The surface this nanobody covers is mostly helical: a strip of hydrophobic side chains with acidic residues at one end and a lysine at the other. It belongs to a DUF7740 domain-containing protein from Caudoviricetes, and the sequence used may be a single domain of it. All structures and binding effects described here are computed, not measured.

Target sequence: MKMQPEIHPMEEYIDALVTCEIAMLMARKHKEPVDKAVSLCALAQSAKCKDQRNANLFLRVAMCDFPAAMVYHFRTMLDEEISRI

Starting nanobody: QVQLVESGGGLVRTGGSLRLSCAASGSLTDFGYNKWYRQAPGLQREWIATITVTGITYYASSVEGRFTGSRENEETVYLYLNNLEPEDTAVYYCEVIDYLLNRSYWGQGTQVTVSS

Predicted complex (target, then binder):
Amino acid sequence: MKMQPEIHPMEEYIDALVTCEIAMLMARKHKEPVDKAVSLCALAQSAKCKDQRNANLFLRVAMCDFPAAMVYHFRTMLDEEISRI
Amino acid sequence: QVQLVESGGGLVRTGGSLRLSCAASGSLTDFGYNKWYRQAPGLQREWIATITVTGITYYASSVEGRFTGSRENEETVYLYLNNLEPEDTAVYYCEVIDYLLNRSYWGQGTQVTVSS
Repeated sequence: MKMQPEIHPMEEYIDALVTCEIAMLMARKHKEPVDKAVSLCALAQSAKCKDQRNANLFLRVAMCDFPAAMVYHFRTMLDEEISRI
Repeated sequence: QVQLVESGGGLVRTGGSLRLSCAASGSLTDFGYNKWYRQAPGLQREWIATITVTGITYYASSVEGRFTGSRENEETVYLYLNNLEPEDTAVYYCEVIDYLLNRSYWGQGTQVTVSS
């Protein structure tokens, strides 16, 4: 099987961020604990990410007392990174 | 099963514009998001945009400012290509990621050719 192109770290970061936002939306829709849902999703994203910086960021989200707030924070940081490029 | 159809590609002159469409049919769940890619001959596939469930769009630096993504509804997204250059010549692909099923679906692609 041919090796697939490596995911760009920016694309990977956005994928992980959007996935955690969806976890928040689902938890809210089903009236489930939002921070727990985000924490479990962020842990899964940490294990999935190939870029070590991305993996470390989502591990920190998973271990945070307020993981849903951290997803919001990362979104703001991402907007700033895109502005510099 | 979800099926995607990309459309809107074609031949256009430098500086021209096109609107690409990606329409999904089948059993999408409530929470899916879309990505756009392109692949020019002999090059690796390039991520160019991610469109969230709510329509917020993120772009690769190579297309920021010229391309605009939008979500029409749960099944359909657009990619507006403006100020096209010959370097934008590629097959453009849409992917939808179904969060609940942990699956992604791909279309067959639509050719965009930009002439000088």

Residues are numbered sequentially along each chain, without an antibody numbering scheme. In the starting model, binder Phe31 and Tyr33 in CDR1, Thr50, Thr52, Val53 and Tyr58 in CDR2, and Tyr99 and Leu100 in CDR3 cover the strip from target Ile14 to Met26. Binder Lys35 and Asp30 pair with the charges at either end, and framework Tyr37, Gln44 and Trp47 meet the target near its N-terminus. Each design is made from and compared with the reference, the best sequence so far, which at first is the starting nanobody.

The first design combines Y33M and Y58F. Binder Tyr33 rests against target Val18 and Ile22, and Tyr58 against Ile14. The pair is predicted to bind far worse. The nanobody can no longer be placed reliably, so there are no new contacts to read. Losing the ring at 33 or the hydroxyl at 58 could each contribute.

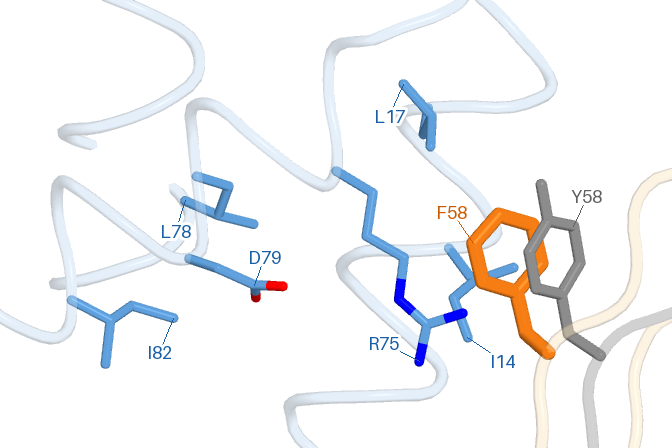
Y58F near target Ile14, Leu17 and Arg75, with the old side chain gray, the new one orange and target residues blue. Each close-up shows one of several predicted models, with close polar atoms joined by dashes; only those that persist from model to model count as bonds in the text.

F31I and Y33H alter two CDR1 aromatics. Phe31 spans target Ile22, Leu25, Met26 and Lys29, next to Tyr33 on Val18 and Ile22. This design comes out behind in the prediction. Ile31 finds no lasting contact and His33 reaches only Val18, so thinner cover over target Ile22 is a plausible cause.

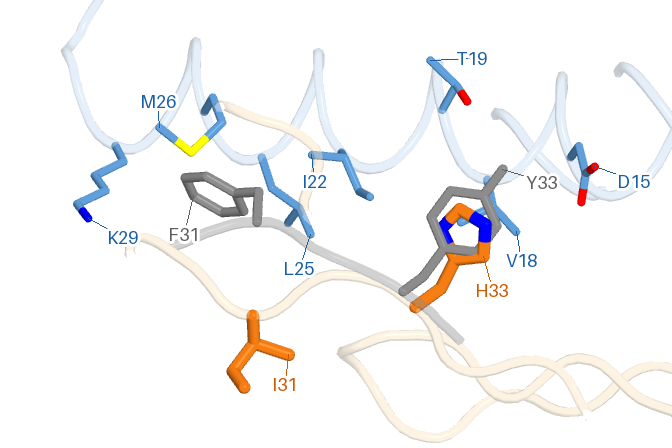
F31I and Y33H with target Val18, Ile22, Leu25, Met26 and Lys29.

F31L alone replaces the ring lying across target Ile22, Leu25, Met26 and Lys29. Predicted binding is about the same, and the reference stays. Leu31 keeps Ile22 and Met26, which suggests that these are the useful contacts and that they do not require an aromatic ring.

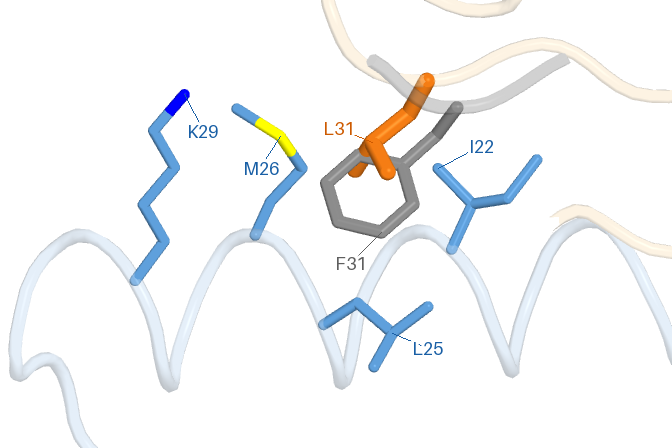
F31L beside target Ile22, Leu25, Met26 and Lys29.

Y33L comes with L100A, changing the tyrosine over target Val18 and Ile22 and the CDR3 leucine on Met26. The result is a large predicted loss, with no dependable model of the complex. Leucine may fill the space of a flat ring poorly, and alanine may fall short of Met26, but the two effects cannot be separated.

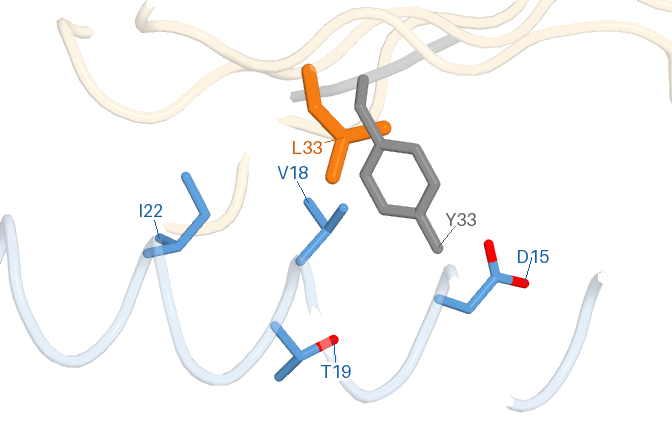
Y33L with target Asp15, Val18, Thr19 and Ile22.

Y33T, by itself, puts a small branched residue where the tyrosine meets target Val18 and Ile22. It is expected to be a weaker binder, and its position on the target is uncertain. The single substitution shows that Tyr33 matters in the model, probably because its broad side chain bridges hydrophobic residues on successive helical turns.

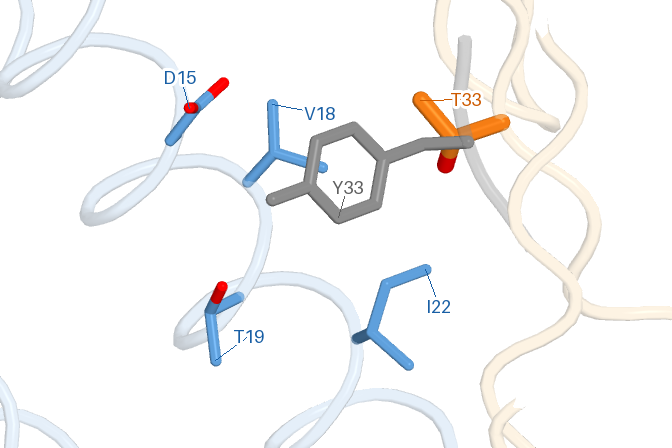
Y33T alongside target Asp15, Val18, Thr19 and Ile22.

Next are K35Y and I56Y. Binder Lys35 forms salt bridges with target Glu11 and Asp15, while Ile56 in CDR2 has no regular partner. The design falls far behind in the prediction and yields no trustworthy binding arrangement. Removing the positive charge from an acidic patch is the likelier cause, though added bulk at 56 may contribute.

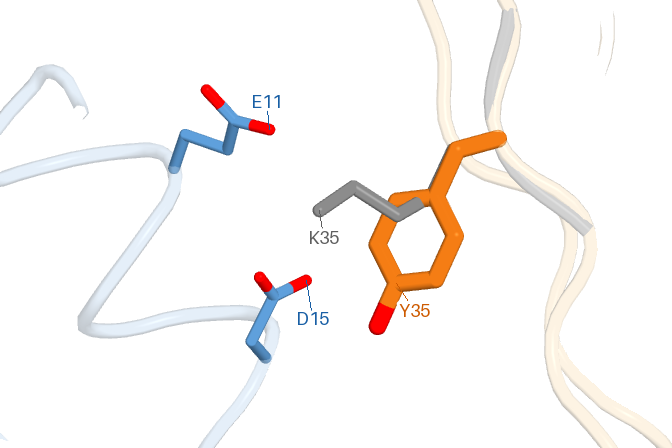
K35Y laid onto the earlier design's pose, with target Glu11 and Asp15.

G32V and V53L enlarge two side chains. Gly32 in CDR1 makes no consistent contact, and Val53 touches target Ile22 and Leu25. This design is predicted to bind better and becomes the reference, carrying both substitutions forward. Val32 only grazes Ile22, and Leu53 only brushes Leu25, so the contacts do not explain the gain. Replacing glycine might stiffen CDR1, but neither substitution is tested alone.

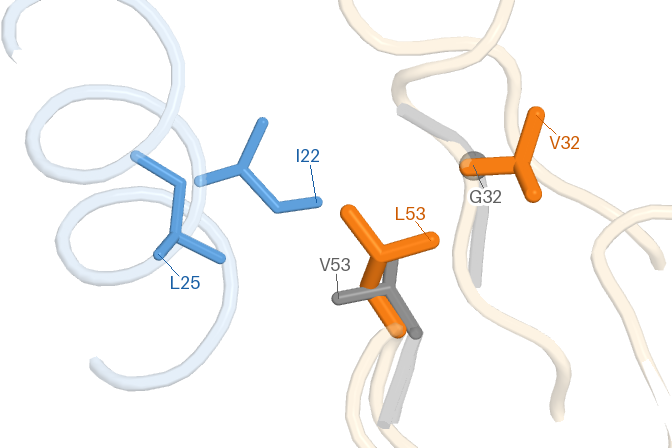
G32V and V53L near target Ile22 and Leu25.

Y33D and Y58N put short polar residues in place of the tyrosines covering target Val18, Ile22 and Ile14. A large predicted loss follows, and the model settles on no clear placement. Aspartate and asparagine are costly to remove from water, which probably makes them poor partners for this nonpolar surface.

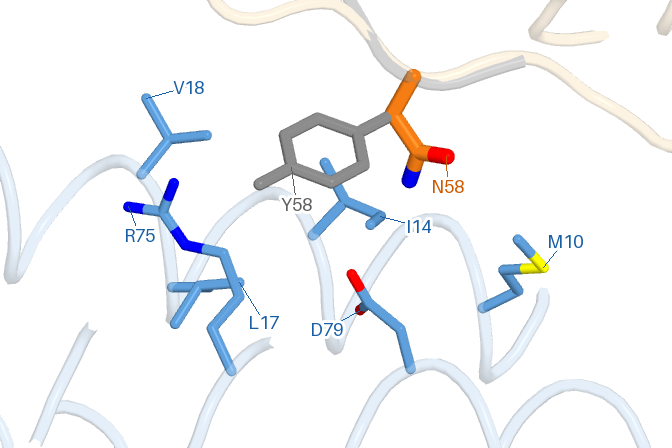
Y58N laid onto the earlier design's pose, near target Met10, Ile14, Leu17 and Val18.

T52S removes a methyl group from the CDR2 threonine that sits on target Val18. It comes out ahead in the prediction, and Ser52 joins Val32 and Leu53 in the new reference. Serine still touches Val18, while binder Leu53 now reaches Ile22 and Tyr58 adds Val18. The smaller residue seems to let its neighbours settle closer to the helix.

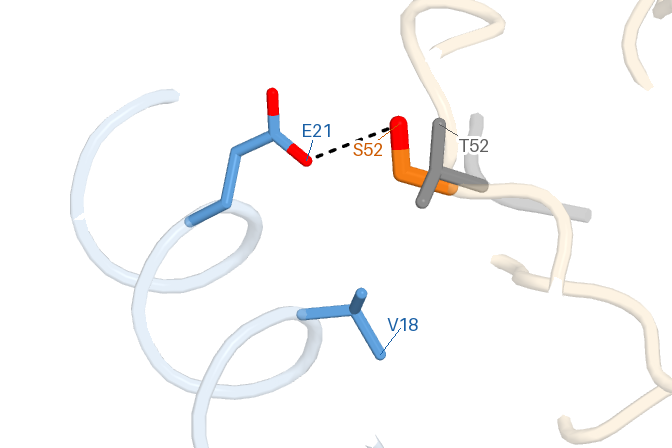
T52S with target Val18 and Glu21.

S52R and L53M lengthen the serine on target Val18 and the leucine on Ile22. The design is expected to be a much weaker binder. Arg52 leaves Val18 for a salt bridge with Glu21 and contact with Met77, Met53 touches Ile22 and Leu25, and framework Arg45 meets target Pro5. Binder Tyr58 also loses Val18. Poorer packing around that valine may outweigh the new contacts, although the methionine's share is unknown.

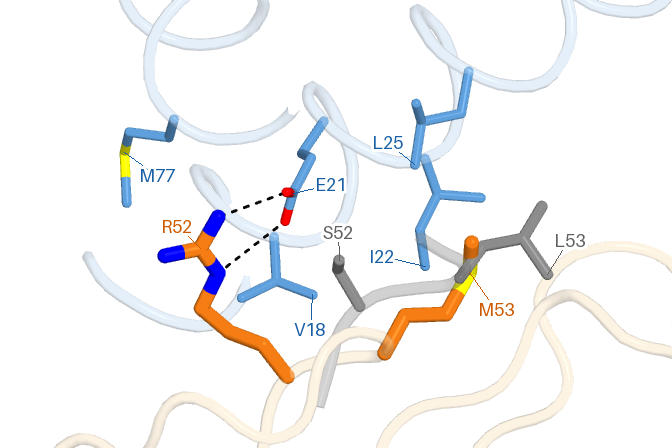
S52R and L53M among target Val18, Glu21, Ile22, Leu25 and Met77.

Y33V is paired with Y58F. In the reference, Tyr33 covers target Val18 and Ile22, and Tyr58 covers Ile14 and Val18. The combination is predicted to bind worse. Val33 keeps both partners, but Phe58 holds only Ile14. Elsewhere, binder Phe31 gains Leu25, Tyr99 gains a hydrogen bond to Thr19 while leaving Met26, and Lys35 lies less closely against Asp15. The fit appears to readjust without replacing what the tyrosines supply.

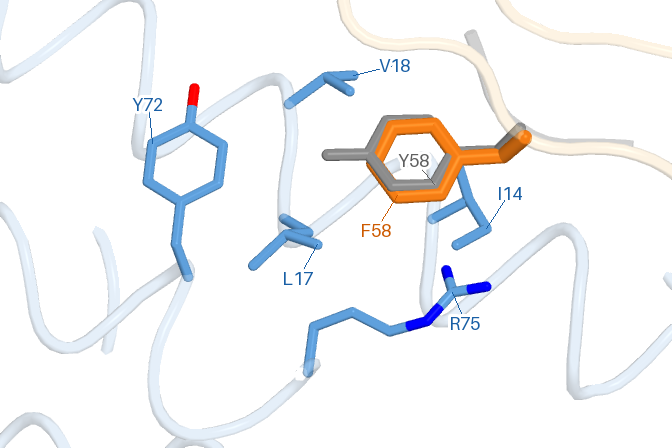
Y58F with target Ile14, Leu17, Val18, Tyr72 and Arg75.

Y33F and K35Q remove the hydroxyl from the ring on target Val18 and Ile22, and the charge that pairs with Glu11 and Asp15. The prediction puts this design far behind, with no reliable geometry for the complex. Since the ring survives, suspicion falls on the missing salt bridges, but a role for the hydroxyl is not excluded.

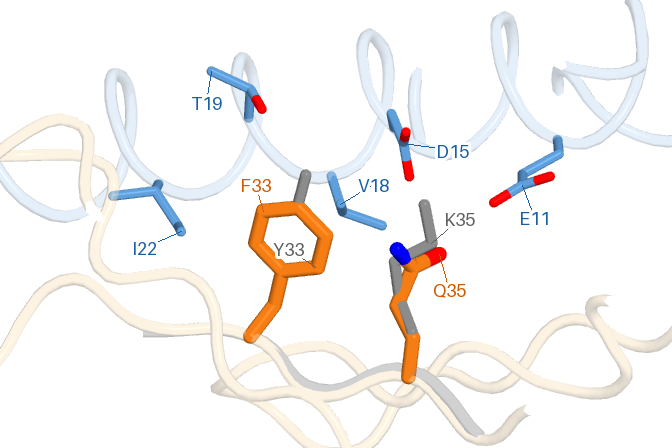
Y33F and K35Q laid onto the earlier design's pose, with target Glu11, Asp15, Val18 and Ile22.

Y58Q changes only the CDR2 tyrosine lying on target Ile14 and Val18. It is predicted to bind far worse. Gln58 touches Met10 and Ile14 but not Val18, and binder Leu53 comes away from Ile22. A flexible amide apparently cannot replace the tyrosine, which may also help hold CDR2 against the helix.

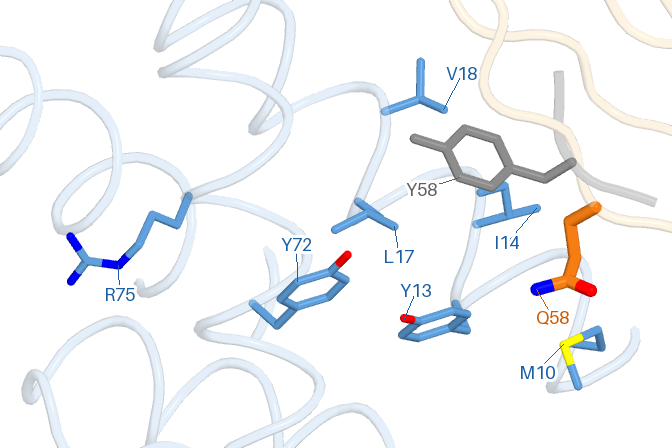
Y58Q near target Met10, Ile14, Leu17 and Val18.

F31V and Y33P replace Phe31, now on target Ile22 and Met26, and Tyr33, on Val18 and Ile22. The predicted loss is large. Neither new residue keeps a stable contact, and the nanobody shifts: its Val32 meets Ile22, and its Leu53 and Glu74 meet Met26. The salt bridges from Asp30 to target Lys29 and from Lys35 to Glu11 break. Lost ring packing is a likely cause, perhaps compounded by proline distorting the backbone.

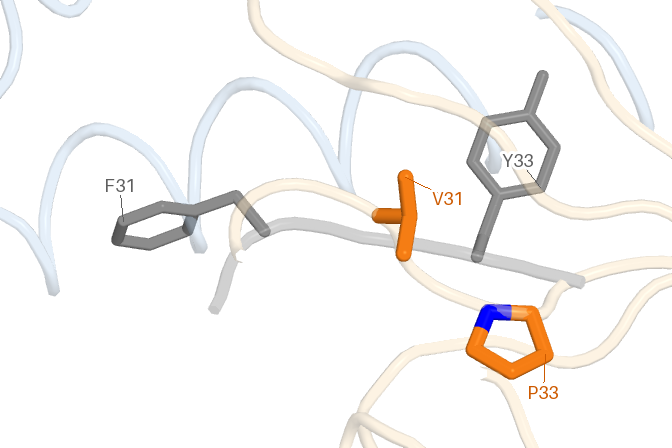
F31V and Y33P with the old binder laid onto the new pose and no target residue close enough to draw.

Y58F now accompanies Y99M. Tyr58 contacts target Ile14 and Val18, and Tyr99 in CDR3 lies over Thr19, Ile22 and Met26. A weaker binder is expected. Phe58 keeps Ile14 but exchanges Val18 for Leu17 and Met77, while Met99 retains Thr19 and Ile22 and loses Met26. Either retreat from the central strip could account for the result.

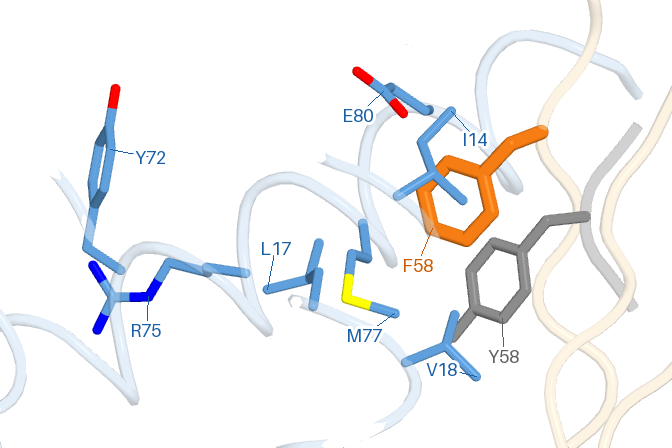
Y58F among target Ile14, Leu17, Val18 and Met77.

F31T and S52N change the ring on target Ile22 and Met26 and the serine on Val18. The design comes out roughly level in the prediction and is not carried forward. Both new residues keep those contacts, and binder Asn52 and Tyr58 each form a hydrogen bond to target Glu21. Both substitutions may be neutral, or the new bonds may offset a smaller hydrophobic surface at 31.

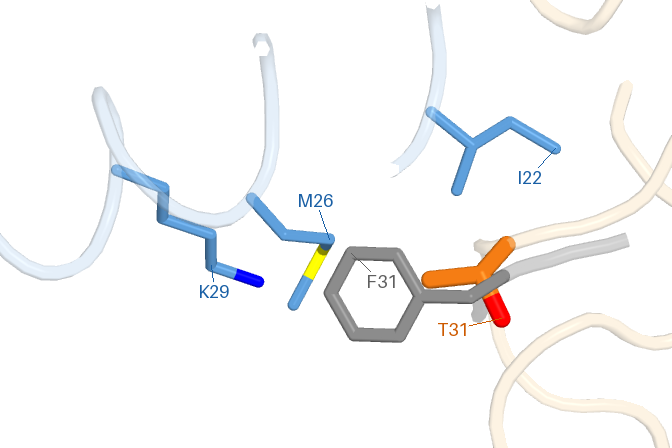
F31T beside target Ile22, Met26 and Lys29.

D30S removes the CDR1 carboxylate that pairs with target Lys29. Predicted binding is essentially unchanged, and the reference keeps Asp30. Ser30 hardly reaches the lysine, so this salt bridge seems to add little, as is common for charge pairs exposed to water at an interface's edge.

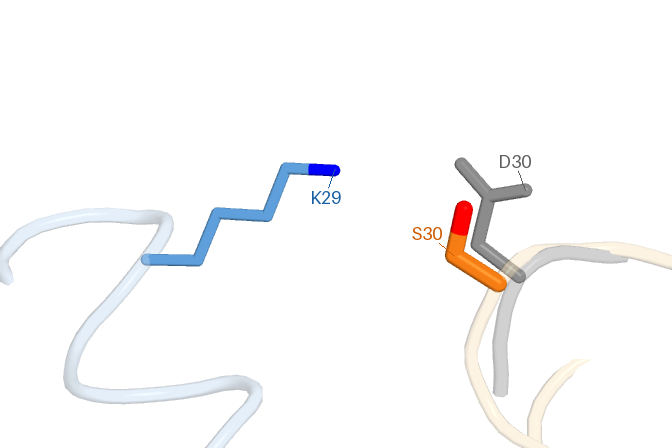
D30S next to target Lys29.

F31L and Y58L put leucines in place of the rings on target Ile22 and Met26 and on Ile14 and Val18, respectively. This design is predicted to bind much worse. Leu31 keeps its partners, but Leu58 touches only Ile14, and binder Tyr99 loses Met26. Because F31L alone is neutral in the starting nanobody, Y58L is the more probable cause.

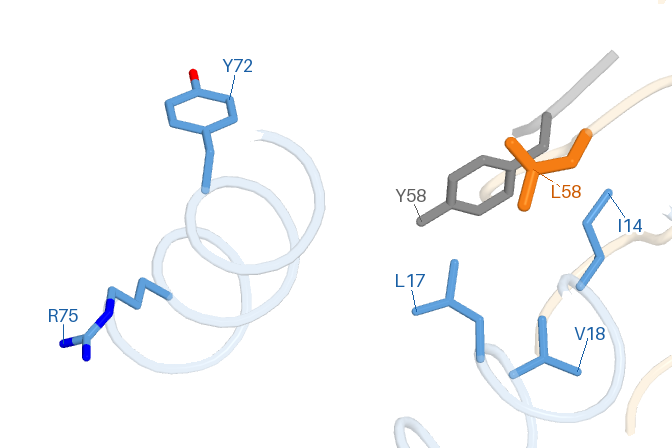
Y58L with target Ile14, Leu17, Val18, Tyr72 and Arg75.

The best design overall carries G32V, T52S and V53L. It is predicted to bind far better than the starting nanobody, and its interface is modelled with confidence, including a hydrogen bond from binder Thr54 to target Glu21.

Final nanobody: QVQLVESGGGLVRTGGSLRLSCAASGSLTDFVYNKWYRQAPGLQREWIATISLTGITYYASSVEGRFTGSRENEETVYLYLNNLEPEDTAVYYCEVIDYLLNRSYWGQGTQVTVSS

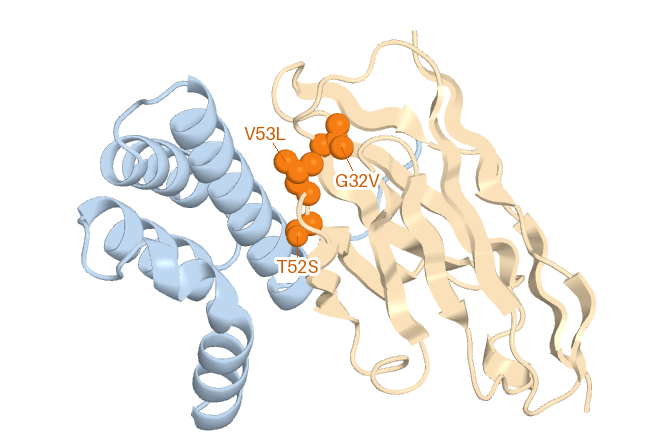
The whole final complex, with the target pale blue, the binder pale orange and side chains that differ from the start as orange spheres.

The predictions favor a binder that closely covers target Ile14, Val18, Ile22 and Met26 and brings a positive charge to Glu11 and Asp15. Tyrosines at binder positions 33 and 58 have the clearest support: every design replacing either comes out behind, including a single substitution at each. Lys35 appears important too, as may be the CDR3 packing of Tyr99 and Leu100, though these are changed only in pairs. Framework Trp47 covers target Met10, Glu11 and Ile14 but is never varied.

Around that core, the predictions favor a small residue at binder position 52, with serine ahead of threonine, and Val32 together with Leu53. Position 31 tolerates smaller side chains that still reach target Ile22 and Met26, and position 30 can do without its charge. The changes to avoid are replacing the central tyrosines, neutralizing Lys35, and reaching for a new salt bridge at the expense of packing on target Val18.